# Tuning an antibody Fv against aldose 1-epimerase

The target was aldose 1-epimerase from Pseudacidovorax intermedius, possibly a single domain of it.

Target sequence: MDELKFKSDGTSVVARMADCRISTPDGRHVLELPYDGEPPHGDSYHRLLVDGRVFPGRAWGCNFALSDRSLHVAFSWMPAMLQRKTVVLSLGDYSYCILPSYIHDFSFSWPALVGVGHLSRNQGFVFTGEESWQRF

Starting Fv: VH: DVKLVESGGGLVKLGGSLKLSCAASGFTVSEYWMSWVRQTPEKRLELVATIGRSASKTYHPDTMKGRFTISRDNAKNTLYLQMSSLKSEDTALYYCARDIDGDRGGLGYWGQGTTLTVSS VL: DVVMTQTPLSLPVSLGDPASISCRSSQSLLQDDGLNYLHWYLQKPGQSPKLLIYKASYRASGVPDKFSGSGSGTDFTLKISRVEAEDQGVYFCSQTGGKIVTFGGGTKLEIK

Co-folded model of the target and the binder:
Amino acid sequence: MDELKFKSDGTSVVARMADCRISTPDGRHVLELPYDGEPPHGDSYHRLLVDGRVFPGRAWGCNFALSDRSLHVAFSWMPAMLQRKTVVLSLGDYSYCILPSYIHDFSFSWPALVGVGHLSRNQGFVFTGEESWQRF
Amino acid sequence: DVKLVESGGGLVKLGGSLKLSCAASGFTVSEYWMSWVRQTPEKRLELVATIGRSASKTYHPDTMKGRFTISRDNAKNTLYLQMSSLKSEDTALYYCARDIDGDRGGLGYWGQGTTLTVSS
Amino acid sequence: DVVMTQTPLSLPVSLGDPASISCRSSQSLLQDDGLNYLHWYLQKPGQSPKLLIYKASYRASGVPDKFSGSGSGTDFTLKISRVEAEDQGVYFCSQTGGKIVTFGGGTKLEIK
């Protein structure tokens, strides 16, 4: 079991080939990530529980980022086997927003999710308040 | 800083066995997918085996099944290829390689290779 | 397994001219993340392969910008804007979209 904390600067943490827990710095929220497998040459994927609530599908282990003041978490979602979506969780009401494009690596400073690194340098998303959120 | 050094190649008779080693430095082998790739005398490149971040996740072409085993020693930061039941078509230069970005980004780092010659 | 087909097999080029190498895969290399899992390598005489371009169009660290990759799905191209003597060698395409990494047969580039 790996015990991790979200970075306070909005940069990503990685869940490895193990059961992981990622806590918010204030200790109020936790993501539990039981290891569930990996494809050949690919990232690990995990089941996801947010404060004990089962999130649908799986989470890719490659990046998890917490927004600064607000309680939003960005991660890479596997809604069906081997699919990739970028999702943002709201920890305040246990809802999520699916982004229109996948962002490979990111840093989170609300309202912006900014692509970082070679594959994501010109990718990003900015929340305007008009997005659709689903509860889980 | 990333360096891969293969060793253990040599001359082996048909049906023989040999174990190749790849000493890694500048990174932790268990954090990346690692591969053995061989180059035949005809200069073709072929994957021999790959090992995931979890050592239990190994993959190989069907033509290699049952004869070659990839493994690693995390304490020594070393990758291995155990070969058995060697055939003349296994004569090749064997490379150790690591993914560039950790997720199928191509093989960004290669060693210099170690030669296996299988004689009749 | 994904079959990779390179053309041409041999590419004689005049010094300073552009060069273009084609690679075709037996199945699409475009994944749900919007990336094509196709890579280009150069192997100079007596050396190990070196990664030039990964995921179709991204240059590896230290690779000059005269090398560019393009294409999507099943058809990919490596371009060299101005060929110099140090660019001689065998170019390989490779894919990591399937379970097993596979390579093209190579294209030998020589100054004529």

The site consisted mostly of loops. The heavy chain (HC) covered target Met17 and the stretch from Glu38 to Asp43, while the light chain (LC) reached Tyr102, His104 and Leu119. Both met target Arg84.

Binder residues below carry HC or LC, and all others belong to the target. Numbering is sequential along each chain, not an antibody scheme. All structures and binding effects were computed rather than measured.

## Step 1: CDR-H2, H3 and L2

HC Lys57→Arg, HC Arg104→Tyr and LC Lys55→Tyr were predicted to destabilize the complex. The original residues had rested against Glu38, His41 and Leu119, respectively. The variant could not be placed reliably, so its contacts offered no explanation, and the starting Fv remained the running best.

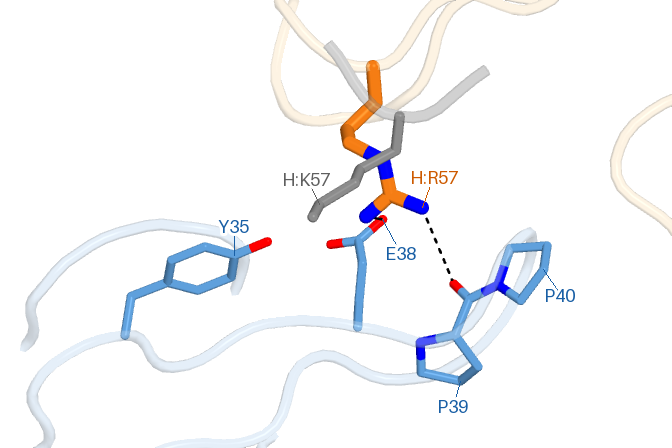
HC Lys57→Arg near Glu38, Pro39 and Pro40, with the old side chain gray, the new one orange and target residues blue. Throughout, dashed lines are the polar contacts of just the one model drawn; only those that persist from model to model count as bonds in the text.

## Step 2: CDR-H2, L2 and the LC framework

With HC Ser54→Phe, LC Tyr54→Met and LC Tyr58→Phe, the interface was predicted to bind far better, and all three entered the running best.

The serine had only grazed the target, whereas the phenylalanine lay against Arg16 and Met17, whose long side chains suit an aromatic ring. Neither new LC residue held a steady contact, although LC Tyr58 had touched Leu119. Elsewhere, HC Arg53 gained a salt bridge to Asp43, HC Gly102 a backbone hydrogen bond to it, and HC Asp99 contact with His41. The new HC ring was a plausible contributor, but was not tested alone.

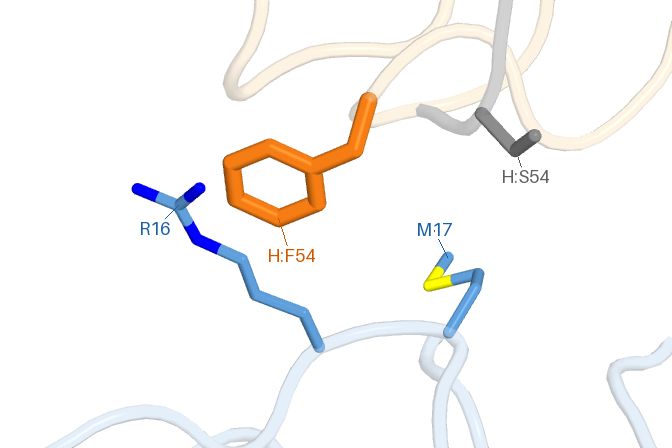
HC Ser54→Phe beside Arg16 and Met17.

## Step 3: CDR-H3

HC Asp99→Gly and HC Asp101→Glu made for a worse predicted binder and were dropped. HC Asp99 had hydrogen-bonded to His41, and HC Asp101 had touched Leu119. Neither replacement kept a stable contact, and HC Trp33 lost its hold on Glu38, Pro40 and Gly42. These losses apparently outweighed a new hydrogen bond from HC Asp103 to the Asp43 backbone.

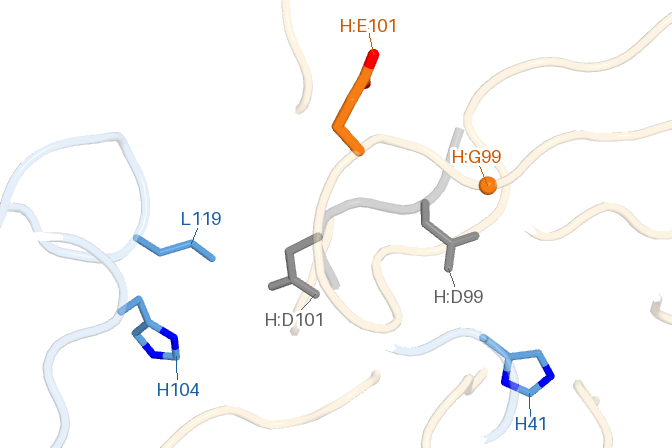
HC Asp99→Gly and HC Asp101→Glu with His41, His104 and Leu119.

## Step 4: CDR-H2 and H3

HC Ser56→Arg and HC Asp103→Tyr strongly destabilized the modelled complex and were discarded. The serine had hydrogen-bonded to Glu38, and the aspartate had formed a salt bridge with Arg84. No dependable pose emerged, but tyrosine cannot replace that charge pairing, and arginine may have been too large for the serine's place.

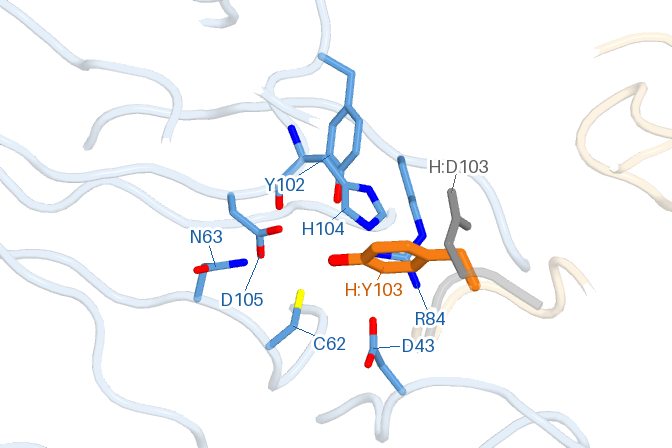
HC Asp103→Tyr, overlaid on the earlier pose, near Asp43, Arg84 and His104.

## Step 5: CDR-H2, H3 and L3

For the HC Phe54→Trp, HC Asp99→Arg and LC Gly98→Arg variant, predicted binding was far worse, so none was kept. All three added bulk, respectively beside Arg16 and Met17, against His41, and at the edge of Pro40. Crowding was a possible cause, though the new geometry was too uncertain to tell.

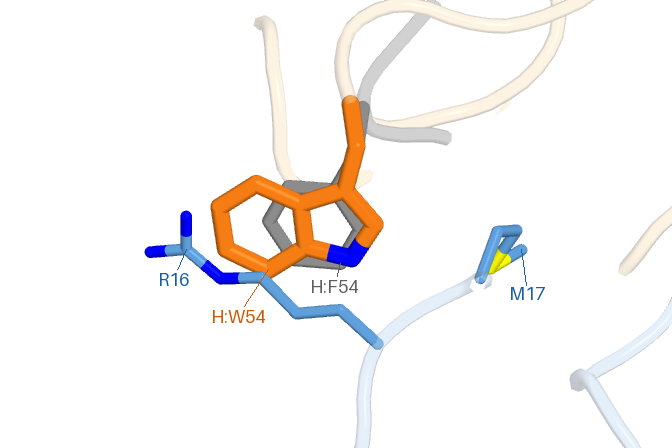
HC Phe54→Trp, overlaid on the earlier pose, beside Arg16 and Met17.

## Step 6: CDR-H2 and H3

HC Arg53→Lys and HC Arg104→Lys gave a far worse predicted binder and were set aside. HC Arg53 had touched Met17 and paired with Asp43, while HC Arg104 had lain along Pro39, His41 and Gly42. The variant had no clear placement. Since lysine keeps the charge, arginine's reach or flat guanidinium group probably mattered at one or both positions.

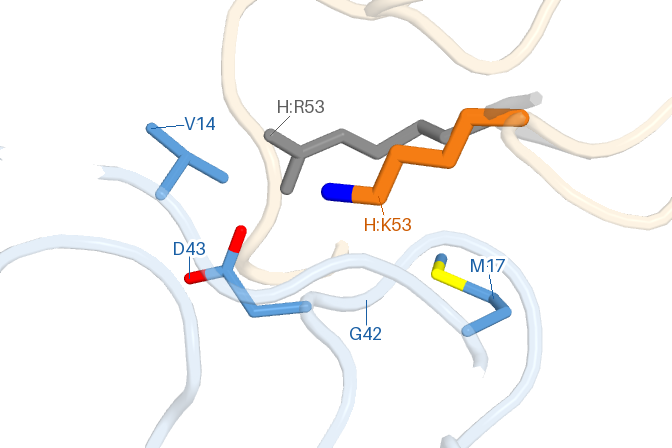
HC Arg53→Lys, overlaid on the earlier pose, near Met17, Gly42 and Asp43.

## Step 7: CDR-H2 and H3

HC Ser56→Asn and HC Asp99→Tyr were predicted to destabilize the complex greatly, and the running best stood. The original side chains had hydrogen-bonded to Glu38 and His41, respectively. Larger replacements may have spoiled that short-range geometry, but no trustworthy structure was available to check.

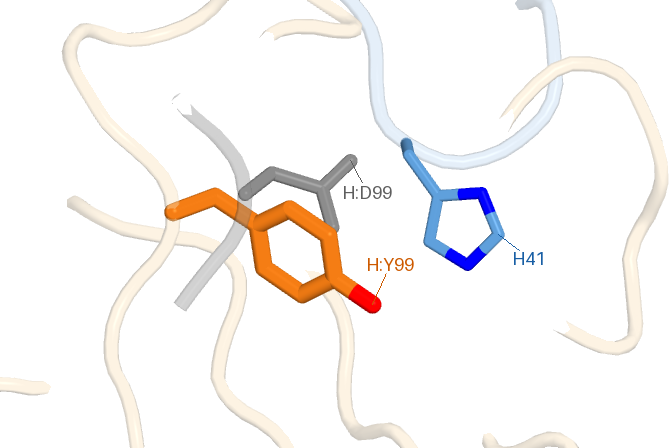
HC Asp99→Tyr beside His41.

## Step 8: CDR-H2 and the LC framework

With HC Lys57→Asn and LC Met54→Tyr, the modelled interface bound far better. Both were carried forward, the second restoring the starting residue.

The lysine had only brushed Glu38 despite their opposite charges, whereas the shorter asparagine hydrogen-bonded to its side chain and backbone. The restored tyrosine hydrogen-bonded to His118. HC Arg53 moved its salt bridge from Asp43 to Glu38, and HC Phe54 traded Arg16 for target Tyr35. Either swap, or both, could have produced the gain.

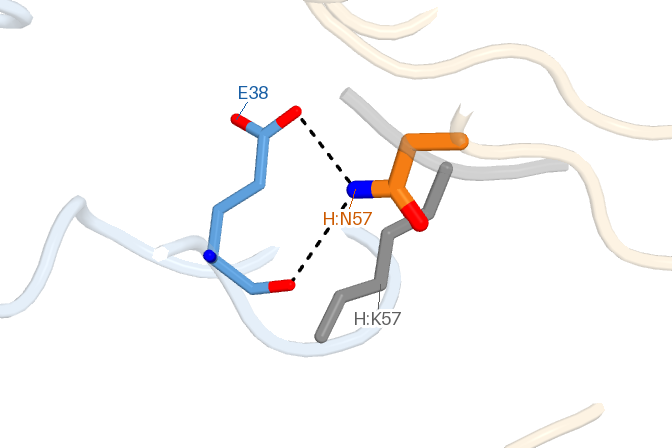
HC Lys57→Asn beside Glu38.

## Step 9: CDR-H2 and L1

HC Arg53→Tyr, HC Phe54→Tyr and LC Asp33→His made for a far worse computed binder and were rejected. They removed two salt bridges, HC Arg53 to Glu38 and LC Asp33 to Arg84, and added a hydroxyl to the ring beside Met17 and target Tyr35. The lost charge pairs were a likely cause, although the pose was unresolved.

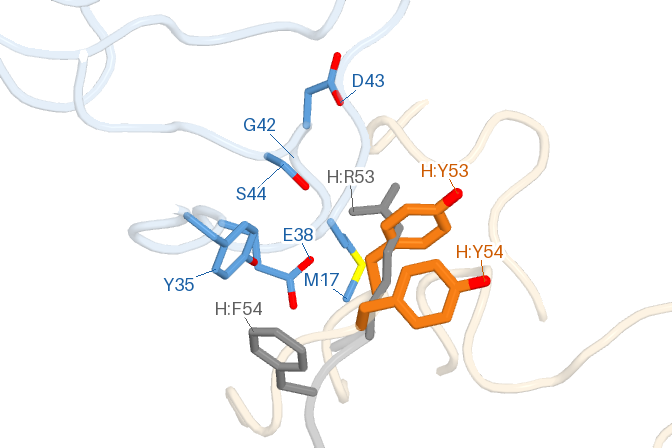
HC Arg53→Tyr and HC Phe54→Tyr, overlaid on the earlier pose, near target Met17, Tyr35 and Glu38.

## Step 10: CDR-L1

LC Asp32→Glu and LC Asp33→Ser sharply destabilized the predicted complex and were not retained. LC Asp32 had hydrogen-bonded to the Arg84 backbone, while LC Asp33 had paired with its charge and touched Tyr102 and His104. The glutamate merely skimmed Gln83, and the serine Leu82. This suggested that Arg84 needed precisely placed acids, beyond simply a negative charge nearby.

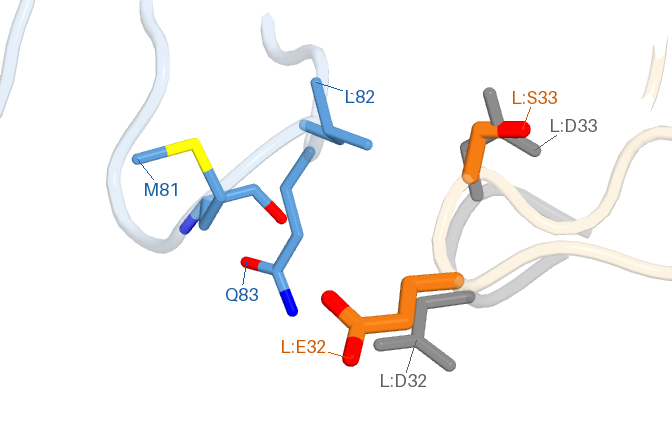
LC Asp32→Glu and LC Asp33→Ser with Met81, Leu82 and Gln83.

## Step 11: CDR-H3, L1 and L3

The variant with HC Asp99→Ser, LC Asp32→Tyr and LC Val101→Asn was expected to bind far worse and went no further. HC Asp99 and LC Val101 had given His41 a polar and a nonpolar partner, while LC Asp32 had held the Arg84 backbone. With both regions altered and no reliable pose, the causes could not be separated.

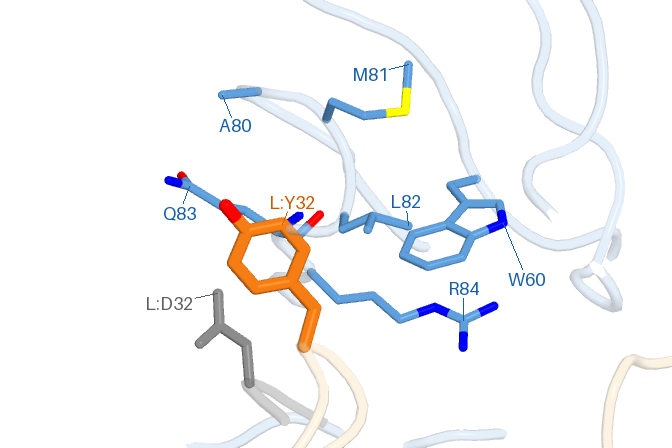
LC Asp32→Tyr, overlaid on the earlier pose, near Leu82, Gln83 and Arg84.

## Step 12: CDR-H2, H3 and L1

HC Phe54→Tyr, HC Asp103→Thr and LC Gln31→Asp yielded a far worse predicted binder and were dropped. The phenylalanine had met Met17 and target Tyr35, and the glutamine had scarcely reached Leu82. The new contacts were uncertain, but losing the salt bridge from HC Asp103 to Arg84 may have hurt, as in step 4.

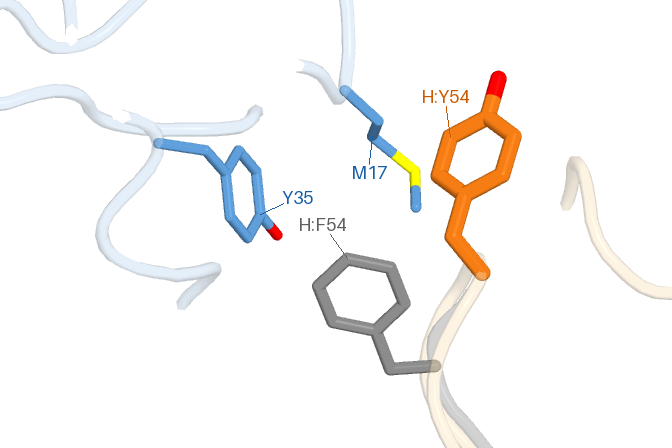
HC Phe54→Tyr, overlaid on the earlier pose, beside target Met17 and Tyr35.

## Step 13: CDR-H3 and L1

HC Gly102→Ala and LC Leu35→Pro greatly destabilized the computed complex, leaving the running best unchanged. Alanine kept the backbone hydrogen bond to Asp43 and added packing there, though neighboring HC Asp103 lost its own bond to that backbone. Proline gave up the leucine's contacts with His104 and Leu119, probably because its compact ring could not span the patch.

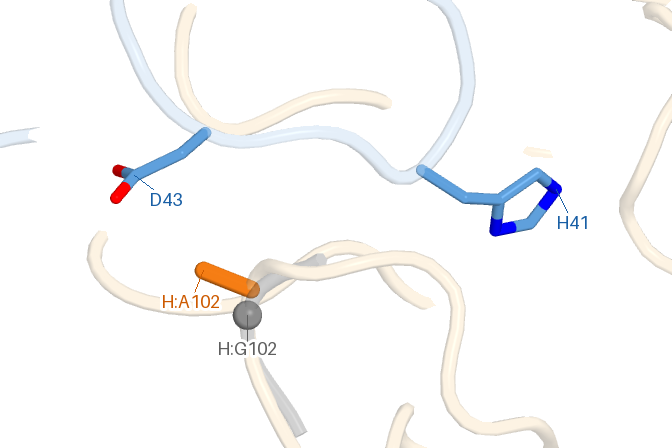
HC Gly102→Ala with His41 and Asp43.

## Step 14: CDR-H3 and L2

With HC Arg104→Gln and LC Phe58→Asn, the interface was predicted to bind far worse, and neither was adopted. The arginine had lain against His41, Gly42 and Trp60, and the phenylalanine had by now settled on His118 and Leu119. Smaller amides presumably covered these surfaces less well, though the variant's position remained unclear.

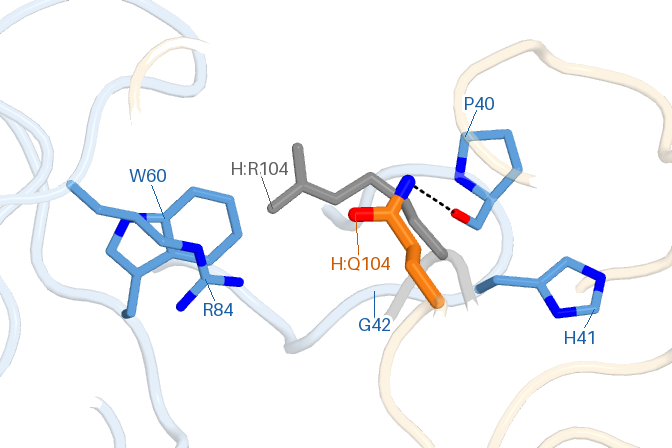
HC Arg104→Gln near His41, Gly42, Trp60 and Arg84.

## Step 15: CDR-H2 and L1

HC Tyr59→Arg and LC Leu35→Ala made for a far worse modelled binder and were discarded. The tyrosine had rested on Pro40, a favorable pairing of aromatic ring and proline, and the leucine on His104 and Leu119. Without a credible pose, lost nonpolar packing was only an inference.

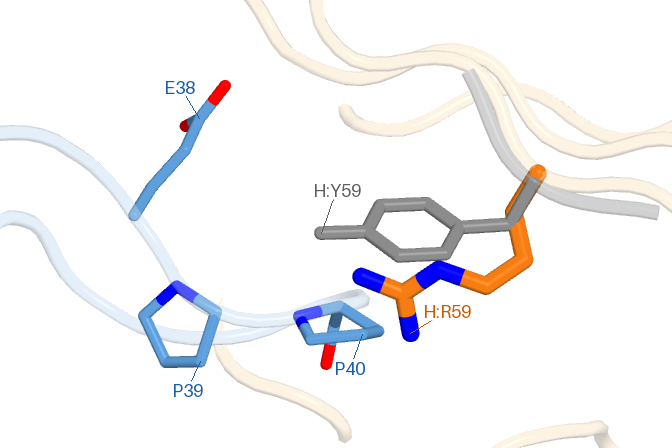
HC Tyr59→Arg, overlaid on the earlier pose, near Glu38, Pro39 and Pro40.

## Step 16: CDR-L1

LC Gln31→Phe and LC Leu35→Tyr were predicted to stabilize the complex and joined the running best.

Phenylalanine turned a marginal touch on Leu82 into hydrophobic packing. Tyrosine kept the leucine's contacts with His104 and Leu119, reached Tyr102, and hydrogen-bonded to the Leu119 backbone. LC Tyr37 gained a hydrogen bond to Arg84, and the LC Arg59 backbone one to His118, while HC Asn57 and HC Asp103 lost theirs to the target backbone. The broader LC coverage apparently outweighed those losses, though neither swap was isolated.

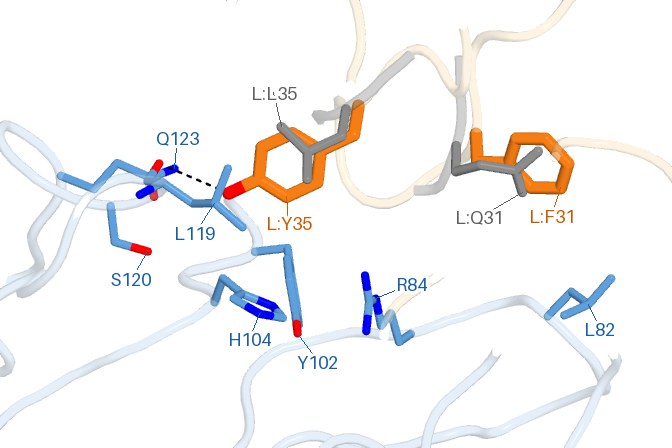
LC Gln31→Phe and LC Leu35→Tyr with Leu82, Tyr102, His104 and Leu119.

## Step 17: CDR-H3 and L1

For HC Gly102→Ser with LC Asp33→Gly, predicted binding was worse, and neither was kept. Serine preserved the backbone hydrogen bond to Asp43 and added packing. Glycine, however, gave up the salt bridge to Arg84 and most contact with Tyr102, and LC Phe31 slipped off Leu82. A loosened CDR-L1 was a plausible explanation.

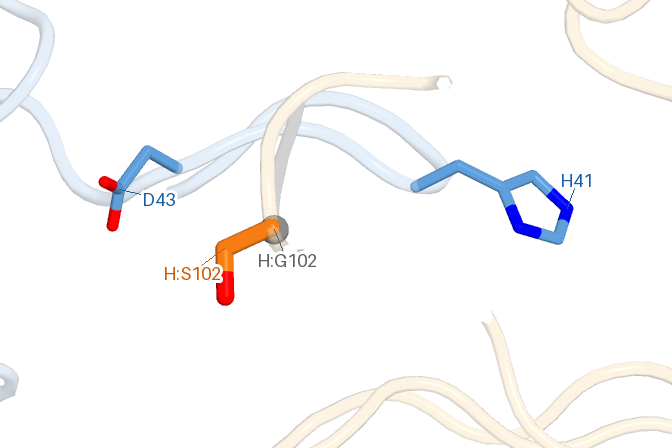
HC Gly102→Ser with His41 and Asp43.

## The final design

The overall best came from step 16 and was predicted to bind far better than the start, with a confidently modelled interface. It carried HC Ser54→Phe, HC Lys57→Asn, LC Gln31→Phe, LC Leu35→Tyr and LC Tyr58→Phe.

Final Fv: VH: DVKLVESGGGLVKLGGSLKLSCAASGFTVSEYWMSWVRQTPEKRLELVATIGRFASNTYHPDTMKGRFTISRDNAKNTLYLQMSSLKSEDTALYYCARDIDGDRGGLGYWGQGTTLTVSS VL: DVVMTQTPLSLPVSLGDPASISCRSSQSLLFDDGYNYLHWYLQKPGQSPKLLIYKASFRASGVPDKFSGSGSGTDFTLKISRVEAEDQGVYFCSQTGGKIVTFGGGTKLEIK

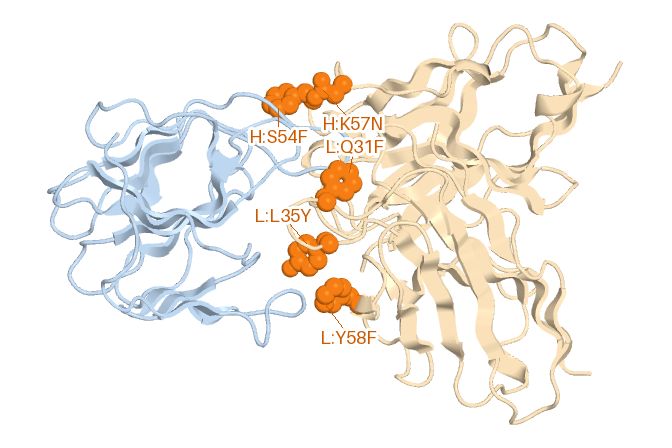
The final complex, with the target pale blue, the binder pale orange and side chains that differ from the start as orange spheres.

## What this target wants

Because swaps always came in groups, preferences at single positions are inferences. Around the Glu38 to Asp43 loop, the predictions favored aromatics on Pro40 (HC Trp33 and HC Tyr59), HC Asp99 and HC Arg104 against His41, and hydrogen-bond donors for Glu38 (HC Arg53 and HC Asn57). At Arg84, they favored short acids: HC Asp103, LC Asp32 and LC Asp33.

Around those polar anchors, the predictions favored rings: HC Phe54 on Met17 and target Tyr35, LC Phe31 on Leu82, LC Tyr35 across Tyr102, His104 and Leu119, and LC Tyr54 and LC Phe58 by His118.

They argued against removing the acids around Arg84, shrinking LC position 35, or replacing HC Asp99, HC Arg53 or HC Arg104. Even exchanging both arginines for lysine was strongly disfavored, so shape appeared to matter as well as charge.